# Nanobody designs against a bacterial anti-sigma factor antagonist

The target was a bacterial anti-sigma factor antagonist, possibly a single domain of the full protein.

Target sequence: MNFEQEKKGDVIFITLPGETFEAAMVETFNRTIAPVIEENAFVVFDLSNIRFLDSMGCGTLVACQKKINEKGGKMGLCCAQKQVKAVFQLIGFSQLFDVFDTRKEALTGYS

The binder was a 126-residue nanobody (VHH), numbered sequentially along its chain rather than by an antibody scheme.

Starting design: QVQLVESGGGLVQPGGSLRLSCAASGSLFGYNIVGWYRQAPGKQRELVAHILFEDFTIYADSVKGRFTISRDNAKNTVYLQMNSLKPEDTAVYYCNEIDDGGLRKLLRGEEPYTSWGQGTQVTVSS

Predicted structure:
């Protein structure tokens, strides 16, 4: 399982693979992200493939943001599908993360 | 299935405090979203506060700085501490949760909660 990464300016974009972000991916995600957050202040997860996150997946993103914030960085989410974004707004996830419609918006927001 | 029961409501003067309890009949998983909601007569039920995952908290703008949601896993209980109460806080207060099944329902535009209890009445009046 590989998380595609693309650095543009000071922002690293990380694509969550597959259609779900669930408990089985959490350990691999945490190992993969650890060196990335050491080297990058602005991290954006691209959710374009994601149809569903389970509660452990959601909690993993929250814990990741806490680690990034502790190092003085910022974490954002981008490219979420309409229904996923609406759920994030309803449950209050948008109060926890910068939520961008596109990668271009994230680059502008973190420039 | 976890069943949630609200308690701790009452009559209080403006500026007063109350602590609401949401007791679970089974274990609350730390990853479930547990929330307090309120409904005044003739109005729609609205979110007051969520406690997410381990201990992240989210509040409606109208209660920020006055209300605190918290969780005691040993007692299987979620609390809402309400300070500096105003007449506008008068409502029936409910708790409920969103688990993984509820998250799937939200993605389909469906109601995520299994059922609502009777709630607990909070009245803020001189």
């Amino acid at each position: 399982m590989n998380f595609e990464q693309e650095k543009k300016g000071d922002v690293i974009f990380i694509t969550l693979p597959g259609e779900t972000f669930e408990a089985a991916m959490v350990e691999t995600f945490n190992r993969t992200i650890a060196p990335v957050i050491e080297e990058n202040a602005f991290v954006v997860f691209d959710l374009s493939n994601i149809r569903f996150l389970d509660s452990m997946g959601c909690g993993t993103l929250v814990a990741c943001q806490k680690k990034i914030n502790e190092k003085g960085g910022k974490m954002g989410l981008c490219c979420a599908q309409k229904q996923v974004k609406a759920v994030f707004q309803l449950i209050g996830f948008s109060q926890l993360f910068d939520v961008f419609d596109t990668r271009k918006e994230a680059l502008t927001g973190y420039s | 299935q976890v069943q949630l029961v609200e308690s701790g409501g009452g009559l209080v003067q403006p500026g007063g405090s109350l602590r609401l309890s949401c007791a679970a009949s089974g274990s609350l998983f730390g990853y479930n979203i547990v929330g307090w909601y309120r409904q005044a007569p003739g109005k729609q039920r609205e979110l007051v506060a969520h406690i997410l995952f381990e201990d992240f908290t989210i509040y409606a703008d109208s209660v920020k700085g006055r209300f605190t949601i918290s969780r005691d896993n040993a007692k299987n209980t979620v609390y809402l501490q309400m300070n500096s109460l105003k007449p506008e806080d008068t409502a029936v207060y409910y708790c409920n949760e969103i688990d993984d099944g509820g998250l799937r329902k939200l993605l389909r535009g469906e109601e995520p909660y299994t059922s609502w209890g009777q709630g607990t009445q909070v009245t803020v009046s001189s």

The site on the target had a loop at Phe52 to Asp54, which led into a helix running from Ser55 through Val62 to Lys66. Beside these lay a largely nonpolar stretch from Gln83 to Leu96, including Val87, Leu90 and Ile91.

Every structure and binding outcome here was computed, and none was measured. Each design was made from the best one so far, called the parent, and compared with it.

## 1. Leu52 to Tyr and Ile58 to Leu

Both substitutions were in the binder's CDR2, where Leu52 grazed target Ile91 and Phe93, and Ile58 lay against target Gly92, Gln95 and Leu96. In this model, the pair appeared to leave the binder no better or worse at binding the target. Tyr52 packed against target Ile91 and hydrogen-bonded to its backbone, while Leu58 kept only target Gln95. A gain at one position may have offset a loss at the other. Neither substitution was kept.

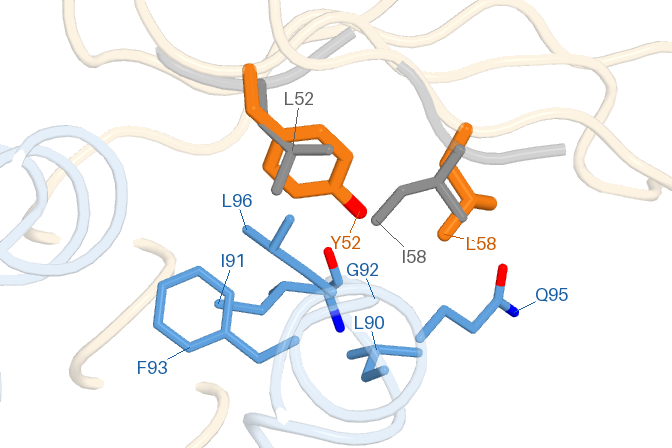
Leu52 to Tyr and Ile58 to Leu near target Ile91, Phe93 and Gln95, with old side chains in gray, new ones in orange and target residues in blue. Each close-up shows one of several predicted models, with close polar atoms joined by dashes; the text goes by what most predictions agree on, which may be fewer bonds.

## 2. Leu107 to Ala

Binder Leu107, in CDR3, rested on target Phe52, Gln83, Val84 and Val87. The predicted affinity of the Ala variant, set against the parent, came out ahead. Ala107 reached only target Gln83, but binder Pro112 and Tyr113 now met target Leu90, while binder Phe53 lost target Ser55 and Cys58. The smaller side chain may have let CDR3 settle more comfortably. This design became the parent.

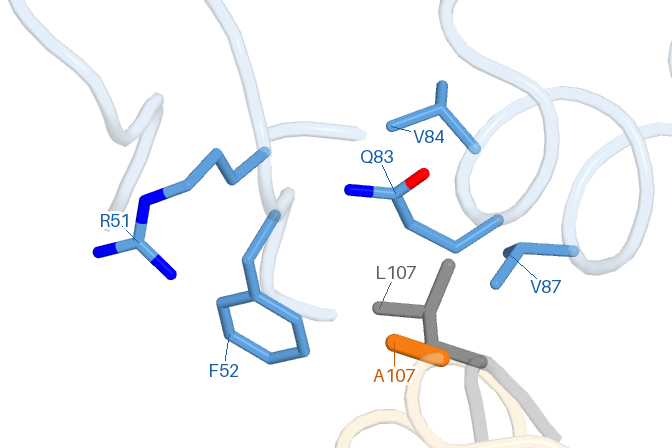
Leu107 to Ala beside target Phe52, Gln83, Val84 and Val87.

## 3. Ile58 to Tyr

Binder Ile58, touching target Gly92, Gln95 and Leu96, was replaced by an aromatic residue. Tyr seemed to leave predicted affinity intact. It kept target Gly92 and Gln95 but not Leu96. Elsewhere, binder Phe53 regained target Ser55 and Cys58, and binder Pro112 and Tyr113 left target Leu90. The position apparently had room for a ring but no use for it, and the parent stayed.

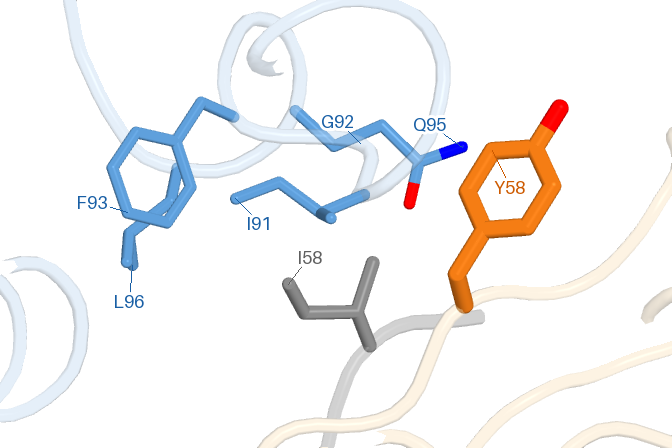
Ile58 to Tyr near target Gly92, Gln95 and Leu96.

## 4. Ile98 to Phe

Binder Ile98, near the start of CDR3, lay against target Leu90. Introducing Phe gave no shift in computed binding. The ring reached target Ile91 as well as Leu90, and binder Phe53 picked up target Cys58. Either hydrophobic side chain seemed adequate for this nonpolar surface, so Ile98 remained.

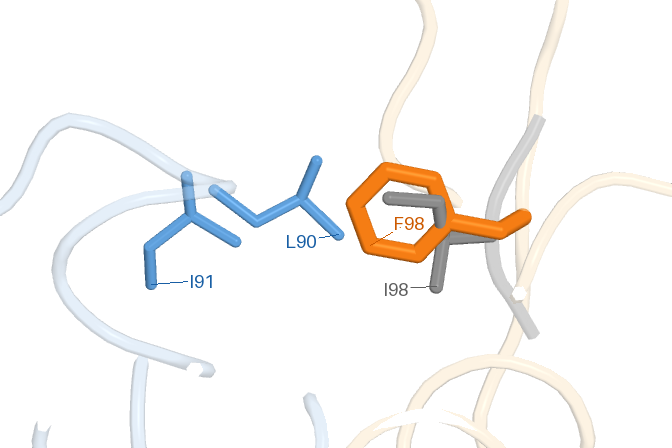
Ile98 to Phe beside target Leu90 and Ile91.

## 5. Asp100 to Ala and Ala107 to Ile

In CDR3, binder Asp100 hydrogen-bonded to the side chain and backbone of target Ser55, while sitting against the like-charged target Asp54. Binder Ala107 touched target Gln83. Under the double variant, interaction with the target was predicted to be disfavoured.

Ala100 only brushed target Phe52 and Asp54, and Ile107 extended to target Phe52 and Val87. Binder Tyr31 gained a backbone hydrogen bond to target Ser55, but binder Leu103 lost touch with that serine. The missing hydrogen bonds at position 100, the renewed bulk at 107, or both could have been responsible. The pair was discarded.

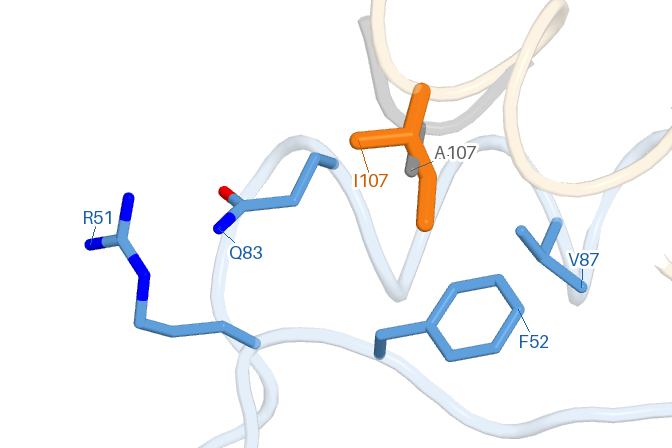
Ala107 to Ile near target Phe52, Gln83 and Val87.

## 6. Glu54 to Gly and Asp100 to Asn

Binder Glu54, in CDR2, had no lasting contact with the target. Binder Asp100 was hydrogen-bonded to target Ser55, close to the negative charge of target Asp54. Binding was evaluated for the pair, which helped in the prediction.

Gly54 made no steady contact either. Asn100 preserved the hydrogen bonds to target Ser55 and the packing against target Asp54. Binder Tyr31 gained a backbone hydrogen bond to target Ser55, and binder Leu52 and Ile58 closed on target Ile91. An amide has nearly the shape of a carboxylate without its charge, so relief of repulsion was a plausible reason, although the glycine may also have contributed. Both substitutions were carried forward.

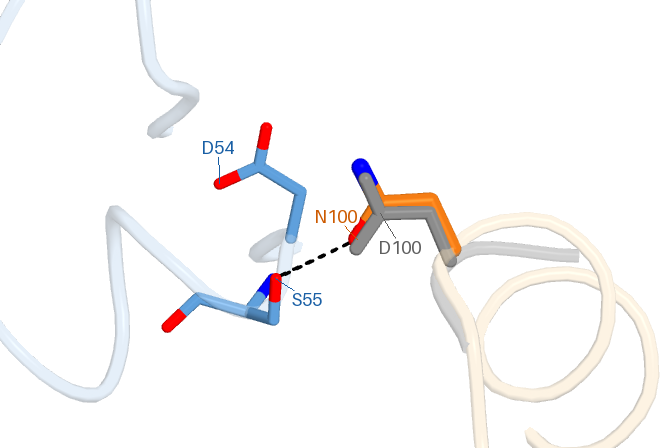
Asp100 to Asn beside target Asp54 and Ser55.

## 7. Tyr113 to Arg

Binder Tyr113, late in CDR3, leaned on target Leu90. In this model, Arg appeared to make the binder neither stronger nor weaker. It found no stable partner. Binder Ile98 also lost target Leu90, and binder Leu52 and Ile58 lost target Ile91. These contacts seemed individually dispensable, but the substitution offered no advantage and was dropped.

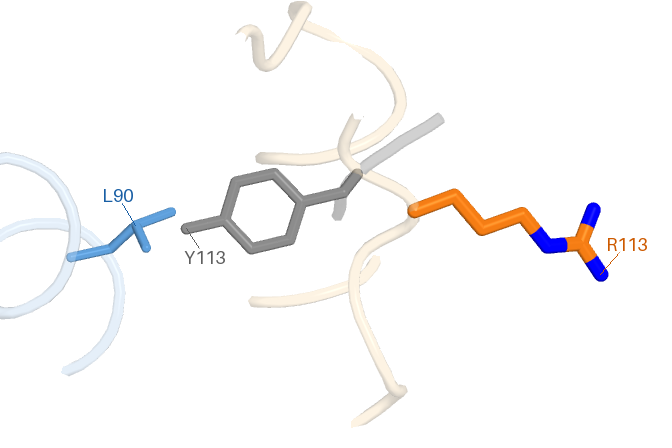
Tyr113 to Arg near target Leu90.

## 8. Ile58 to Val

In the current parent, binder Ile58 touched target Ile91, Gly92 and Leu96. Set against that parent, the Val variant came out even in predicted affinity. Val58 covered target Gly92, Gln95 and Leu96. Binder His50 lost its hydrogen bond to the backbone of target Ile91, and binder Leu52 lost its contact there too. A smaller nonpolar side chain apparently sufficed, and the parent was unchanged.

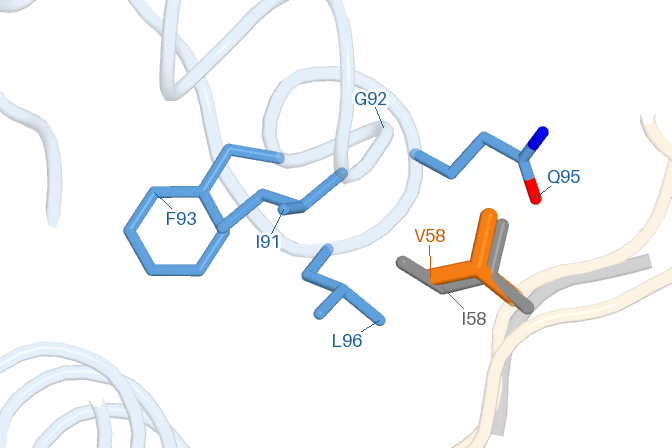
Ile58 to Val near target Ile91, Gly92, Gln95 and Leu96.

## 9. Ile58 to Glu

The same binder isoleucine, against target Ile91, Gly92 and Leu96, was exchanged for an acid. Glu seemed to diminish predicted affinity. It touched only target Gln95, the hydrogen bond from binder His50 to target Ile91 disappeared, and binder Phe56 left target Ala63. Val had lost that hydrogen bond without penalty, so the likelier cost was an unpaired charge beside a mostly nonpolar patch. Ile58 was retained.

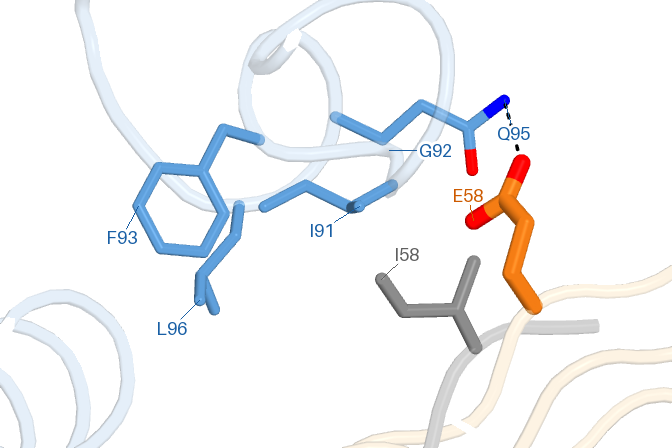
Ile58 to Glu near target Ile91, Gly92, Gln95 and Leu96.

## 10. Phe56 to Tyr and Leu103 to Trp

Binder Phe56, in CDR2, lay along target Val62, Ala63 and Lys66. Binder Leu103, in CDR3, sat against target Phe52, Asp54 and Ser55. Introducing both substitutions brought a large decline in computed binding.

Tyr56 lost target Lys66. Trp103 kept the leucine's partners and added target Leu53, Cys58 and Val87, but binder Leu52, Ile58 and Ile98 lost contacts with target Ile91 or Leu90. The indole may have been too bulky for the two surfaces to fit together well, though its effect could not be separated from that of Tyr56. Neither was kept.

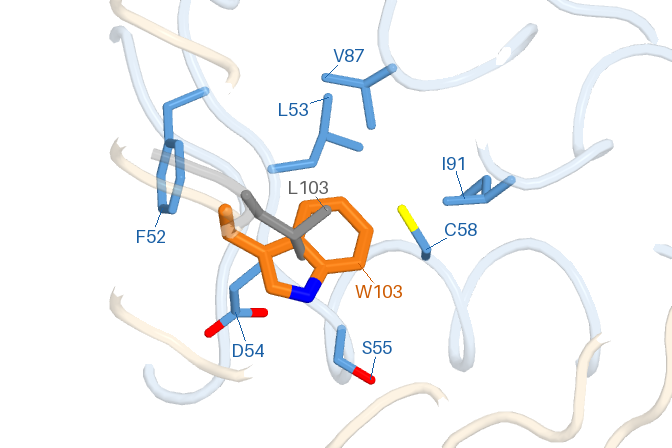
Leu103 to Trp among target Phe52, Leu53, Asp54, Ser55, Cys58 and Val87.

## 11. Leu103 to Ile

Binder Leu103, against target Phe52, Asp54 and Ser55, was changed to its isomer. Under this variant, interaction with the target was expected to be disfavoured. Ile103 kept target Phe52 but traded Asp54 and Ser55 for Val87, and binder Leu52 and Ile58 lost target Ile91. Isoleucine matches leucine in size but branches closer to the backbone, which suggested that shape mattered here. The leucine stayed.

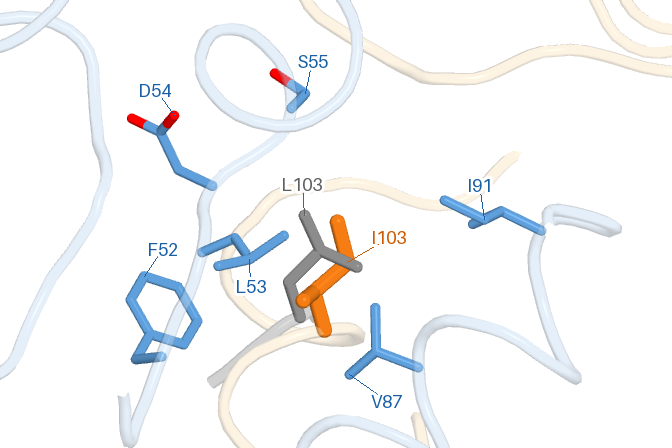
Leu103 to Ile near target Phe52, Asp54, Ser55 and Val87.

## 12. Asn100 to Ser and Pro112 to Tyr

Binder Asn100 touched target Asp54 and hydrogen-bonded to target Ser55, while binder Pro112, also in CDR3, skimmed target Leu90. When evaluated together, the substitutions hurt modelled binding. Tyr112 packed against target Leu90, but Ser100 made only glancing contacts, and binder Ile33, Leu52 and Ile58 lost target Ile91. Serine was probably too short to keep the hydrogen bonds, although replacing the rigid proline could also have mattered. The pair was set aside.

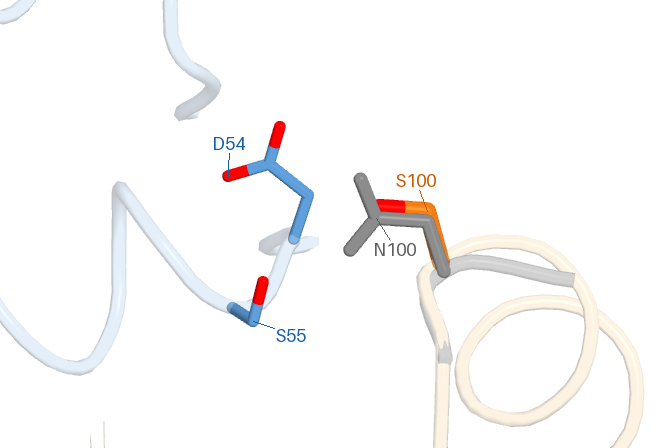
Asn100 to Ser beside target Asp54 and Ser55.

## 13. Asp55 to Gly

Binder Asp55, in CDR2, had no persistent target contact. In this model, Gly appeared to leave binding where it was. It did not engage the target either, and binder Ile33 and Leu52 lost target Ile91 at no evident cost. Removing an acid away from the contact surface apparently achieved little, and the substitution was not kept.

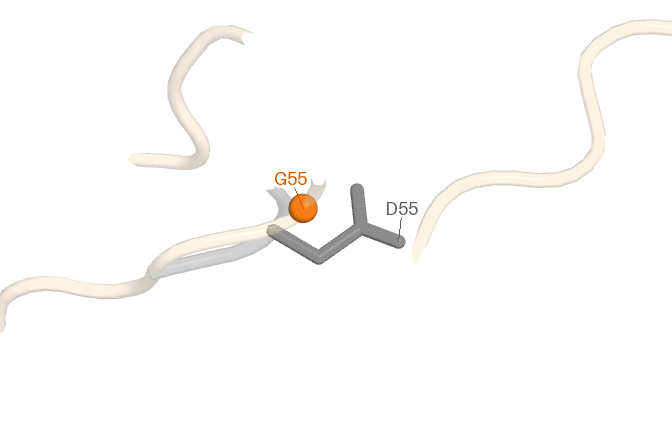
Asp55 to Gly, with no target residue close enough to be drawn.

## 14. Phe53 to Tyr and Phe56 to Asp

In CDR2, binder Phe53 touched target Met56, and binder Phe56 spanned target Val62, Ala63 and Lys66. The double variant came out level with the parent in predicted affinity. Tyr53 stayed on target Met56, while Asp56 kept target Val62 and formed a salt bridge with target Lys66. Binder Leu52 gained target Val62 but, like binder Ile33 and Ile58, lost target Ile91. The charge pair may have compensated for lost nonpolar packing. The parent stood.

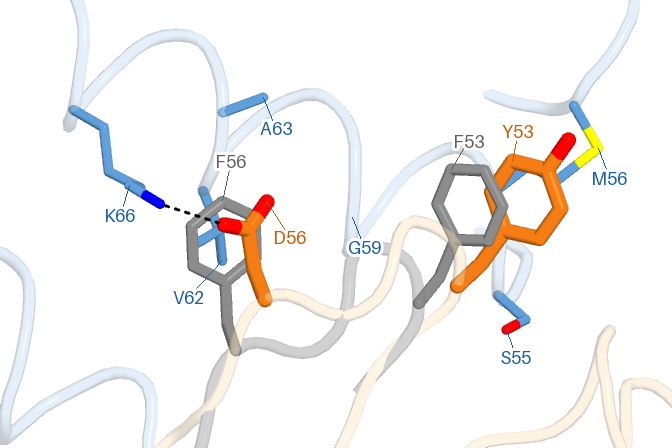
Phe53 to Tyr and Phe56 to Asp along target Met56, Val62, Ala63 and Lys66.

## 15. Leu106 to Ala

Binder Leu106, in CDR3, pressed against target Ala86, Val87 and Leu90. Ala seemed to enhance predicted affinity. It made only light contact with target Ala86 and Leu90, and binder Leu52 and Ile58 lost target Ile91, so the contacts did not explain the gain. As at position 107, a leucine may have crowded CDR3 against this target helix. This design became the parent.

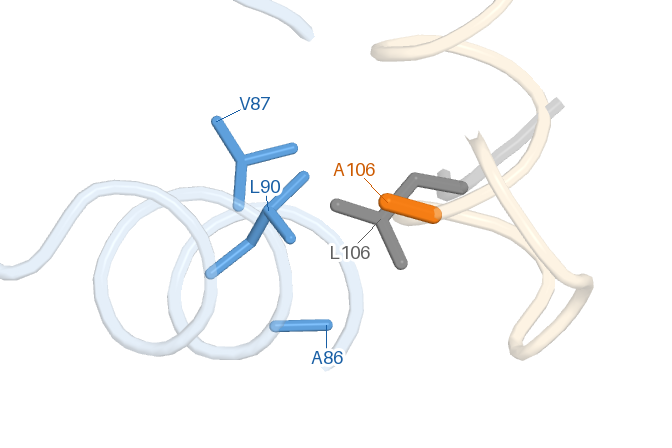
Leu106 to Ala beside target Ala86, Val87 and Leu90.

## 16. Phe53 to Pro and Gly102 to Ala

Binder Phe53 rested on target Met56, and binder Gly102, in CDR3, had no steady contact. Introducing the pair gave an improvement in computed binding. Pro53 packed against target Ser55 as well as Met56, Ala102 brushed target Leu90, and binder Ala106 settled onto that leucine. Both substitutions restrict backbone motion and may have steadied their loops, but neither was tested alone. Both were carried forward.

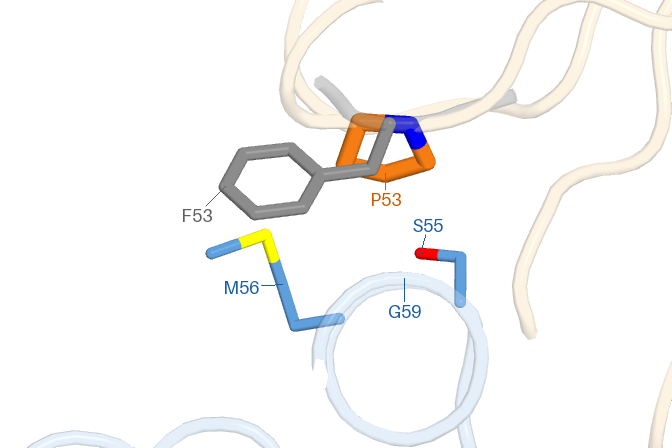
Phe53 to Pro near target Ser55, Met56 and Gly59.

## 17. Leu103 to Gly

This substitution removed the binder side chain that sat against target Phe52, Asp54 and Ser55. Interaction with the target was predicted to be strongly disfavoured.

Gly103 held no contact, and the binder shifted on the target. Binder Asn100 lost target Asp54 and its hydrogen bonds to Ser55, bonding instead to the backbone of target Leu53. Binder Tyr37 found the backbone of target Leu90, and binder Ile98 reached target Ile91. Leu103 had probably anchored CDR3 and held Asn100 in position, a role that smaller, larger or differently branched residues appeared unable to fill. It was retained.

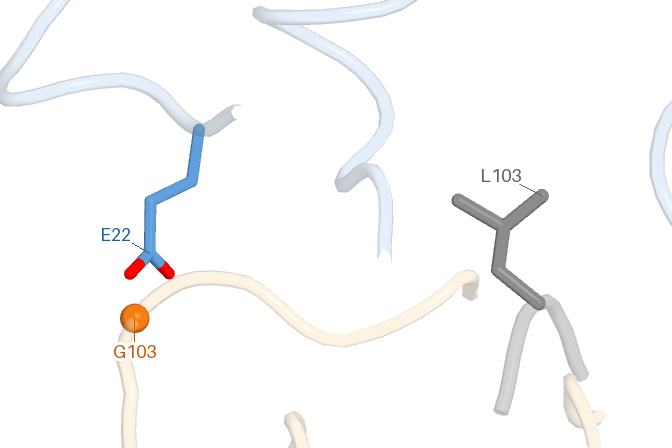
Leu103 to Gly, with the old binder laid onto the new pose and target Glu22 drawn.

## 18. Leu28 to Ile

Binder Leu28, in CDR1, made no sustained contact with the target. On evaluation, Ile neither helped nor hurt predicted binding. It too stayed off the target, and no other contacts changed, as might be expected of a conservative exchange outside the interface. The parent was kept.

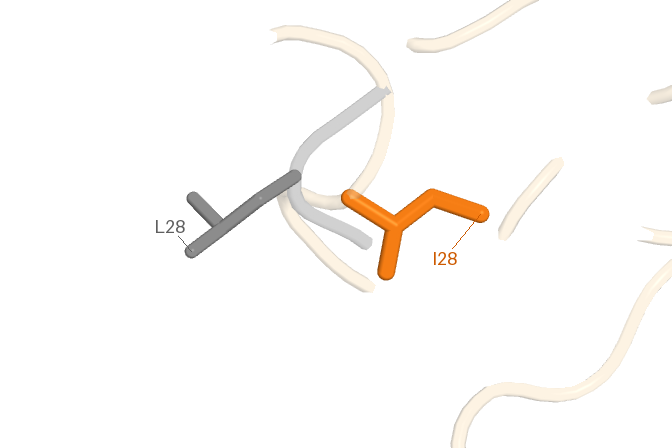
Leu28 to Ile, with no target residue near enough to be shown.

## 19. Tyr31 to His and Ala106 to Leu

Binder Tyr31, in CDR1, made a backbone hydrogen bond to target Ser55, and binder Ala106 touched target Leu90. In this model, the pair appeared to leave the binder worse at binding the target. His31 preserved the hydrogen bond, Leu106 again covered target Ala86, Val87 and Leu90, and binder Leu103 gained target Val87. Design 15 pointed to the restored leucine as the likely cause, though a cost from His31 could not be excluded. Neither substitution was kept.

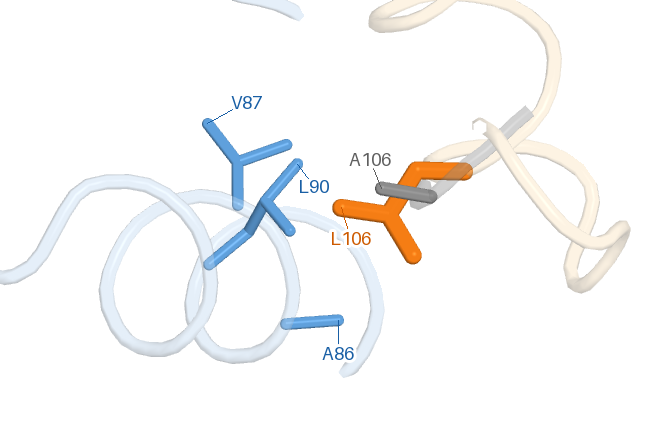
Ala106 to Leu beside target Ala86, Val87 and Leu90.

## The final design

Design 16 was the best overall, with a confidently modelled interface and much better predicted binding than the start. It carried Phe53 to Pro, Glu54 to Gly, Asp100 to Asn, Gly102 to Ala, Leu106 to Ala and Leu107 to Ala.

Final sequence: QVQLVESGGGLVQPGGSLRLSCAASGSLFGYNIVGWYRQAPGKQRELVAHILPGDFTIYADSVKGRFTISRDNAKNTVYLQMNSLKPEDTAVYYCNEIDNGALRKAARGEEPYTSWGQGTQVTVSS

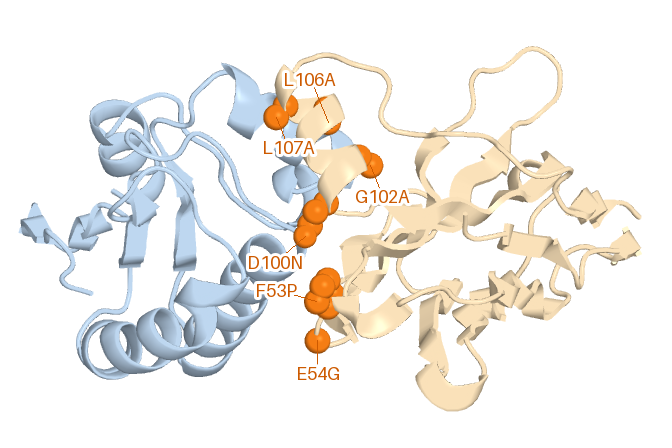
The whole final complex, with the target in pale blue, the binder in pale orange and side chains that differ from the start as orange spheres.

## What the predictions favoured for this target

The predictions favoured a close fit of CDR3 to target Phe52, Asp54 and Ser55. Leucine was preferred at binder position 103, and Asn at 100 offered hydrogen bonds to target Ser55 without a negative charge beside target Asp54. In the final model, binder Arg104 also touched target Phe52 and formed a salt bridge with target Glu22, though it was never varied.

Facing target Gln83 to Leu90, small side chains were favoured, with Ala at binder positions 106 and 107 ahead of Leu despite touching less. Binder Pro53, against target Ser55 and Met56, was favoured together with Ala102.

The remaining surface seemed more forgiving. Binder Ile33 and His50 covered target Ile91, and binder Ile98 met target Leu90, where Phe served equally well. Binder position 58 tolerated several uncharged, hydrophobic side chains. Position 56 accepted Phe or, alongside Tyr53, an Asp paired with target Lys66.

The predictions argued against an acid at binder position 58, a change of size or branching at 103 and bulk at 106 or 107. Less certainly, they disfavoured a residue at 100 that was either negatively charged or too short to bond to target Ser55.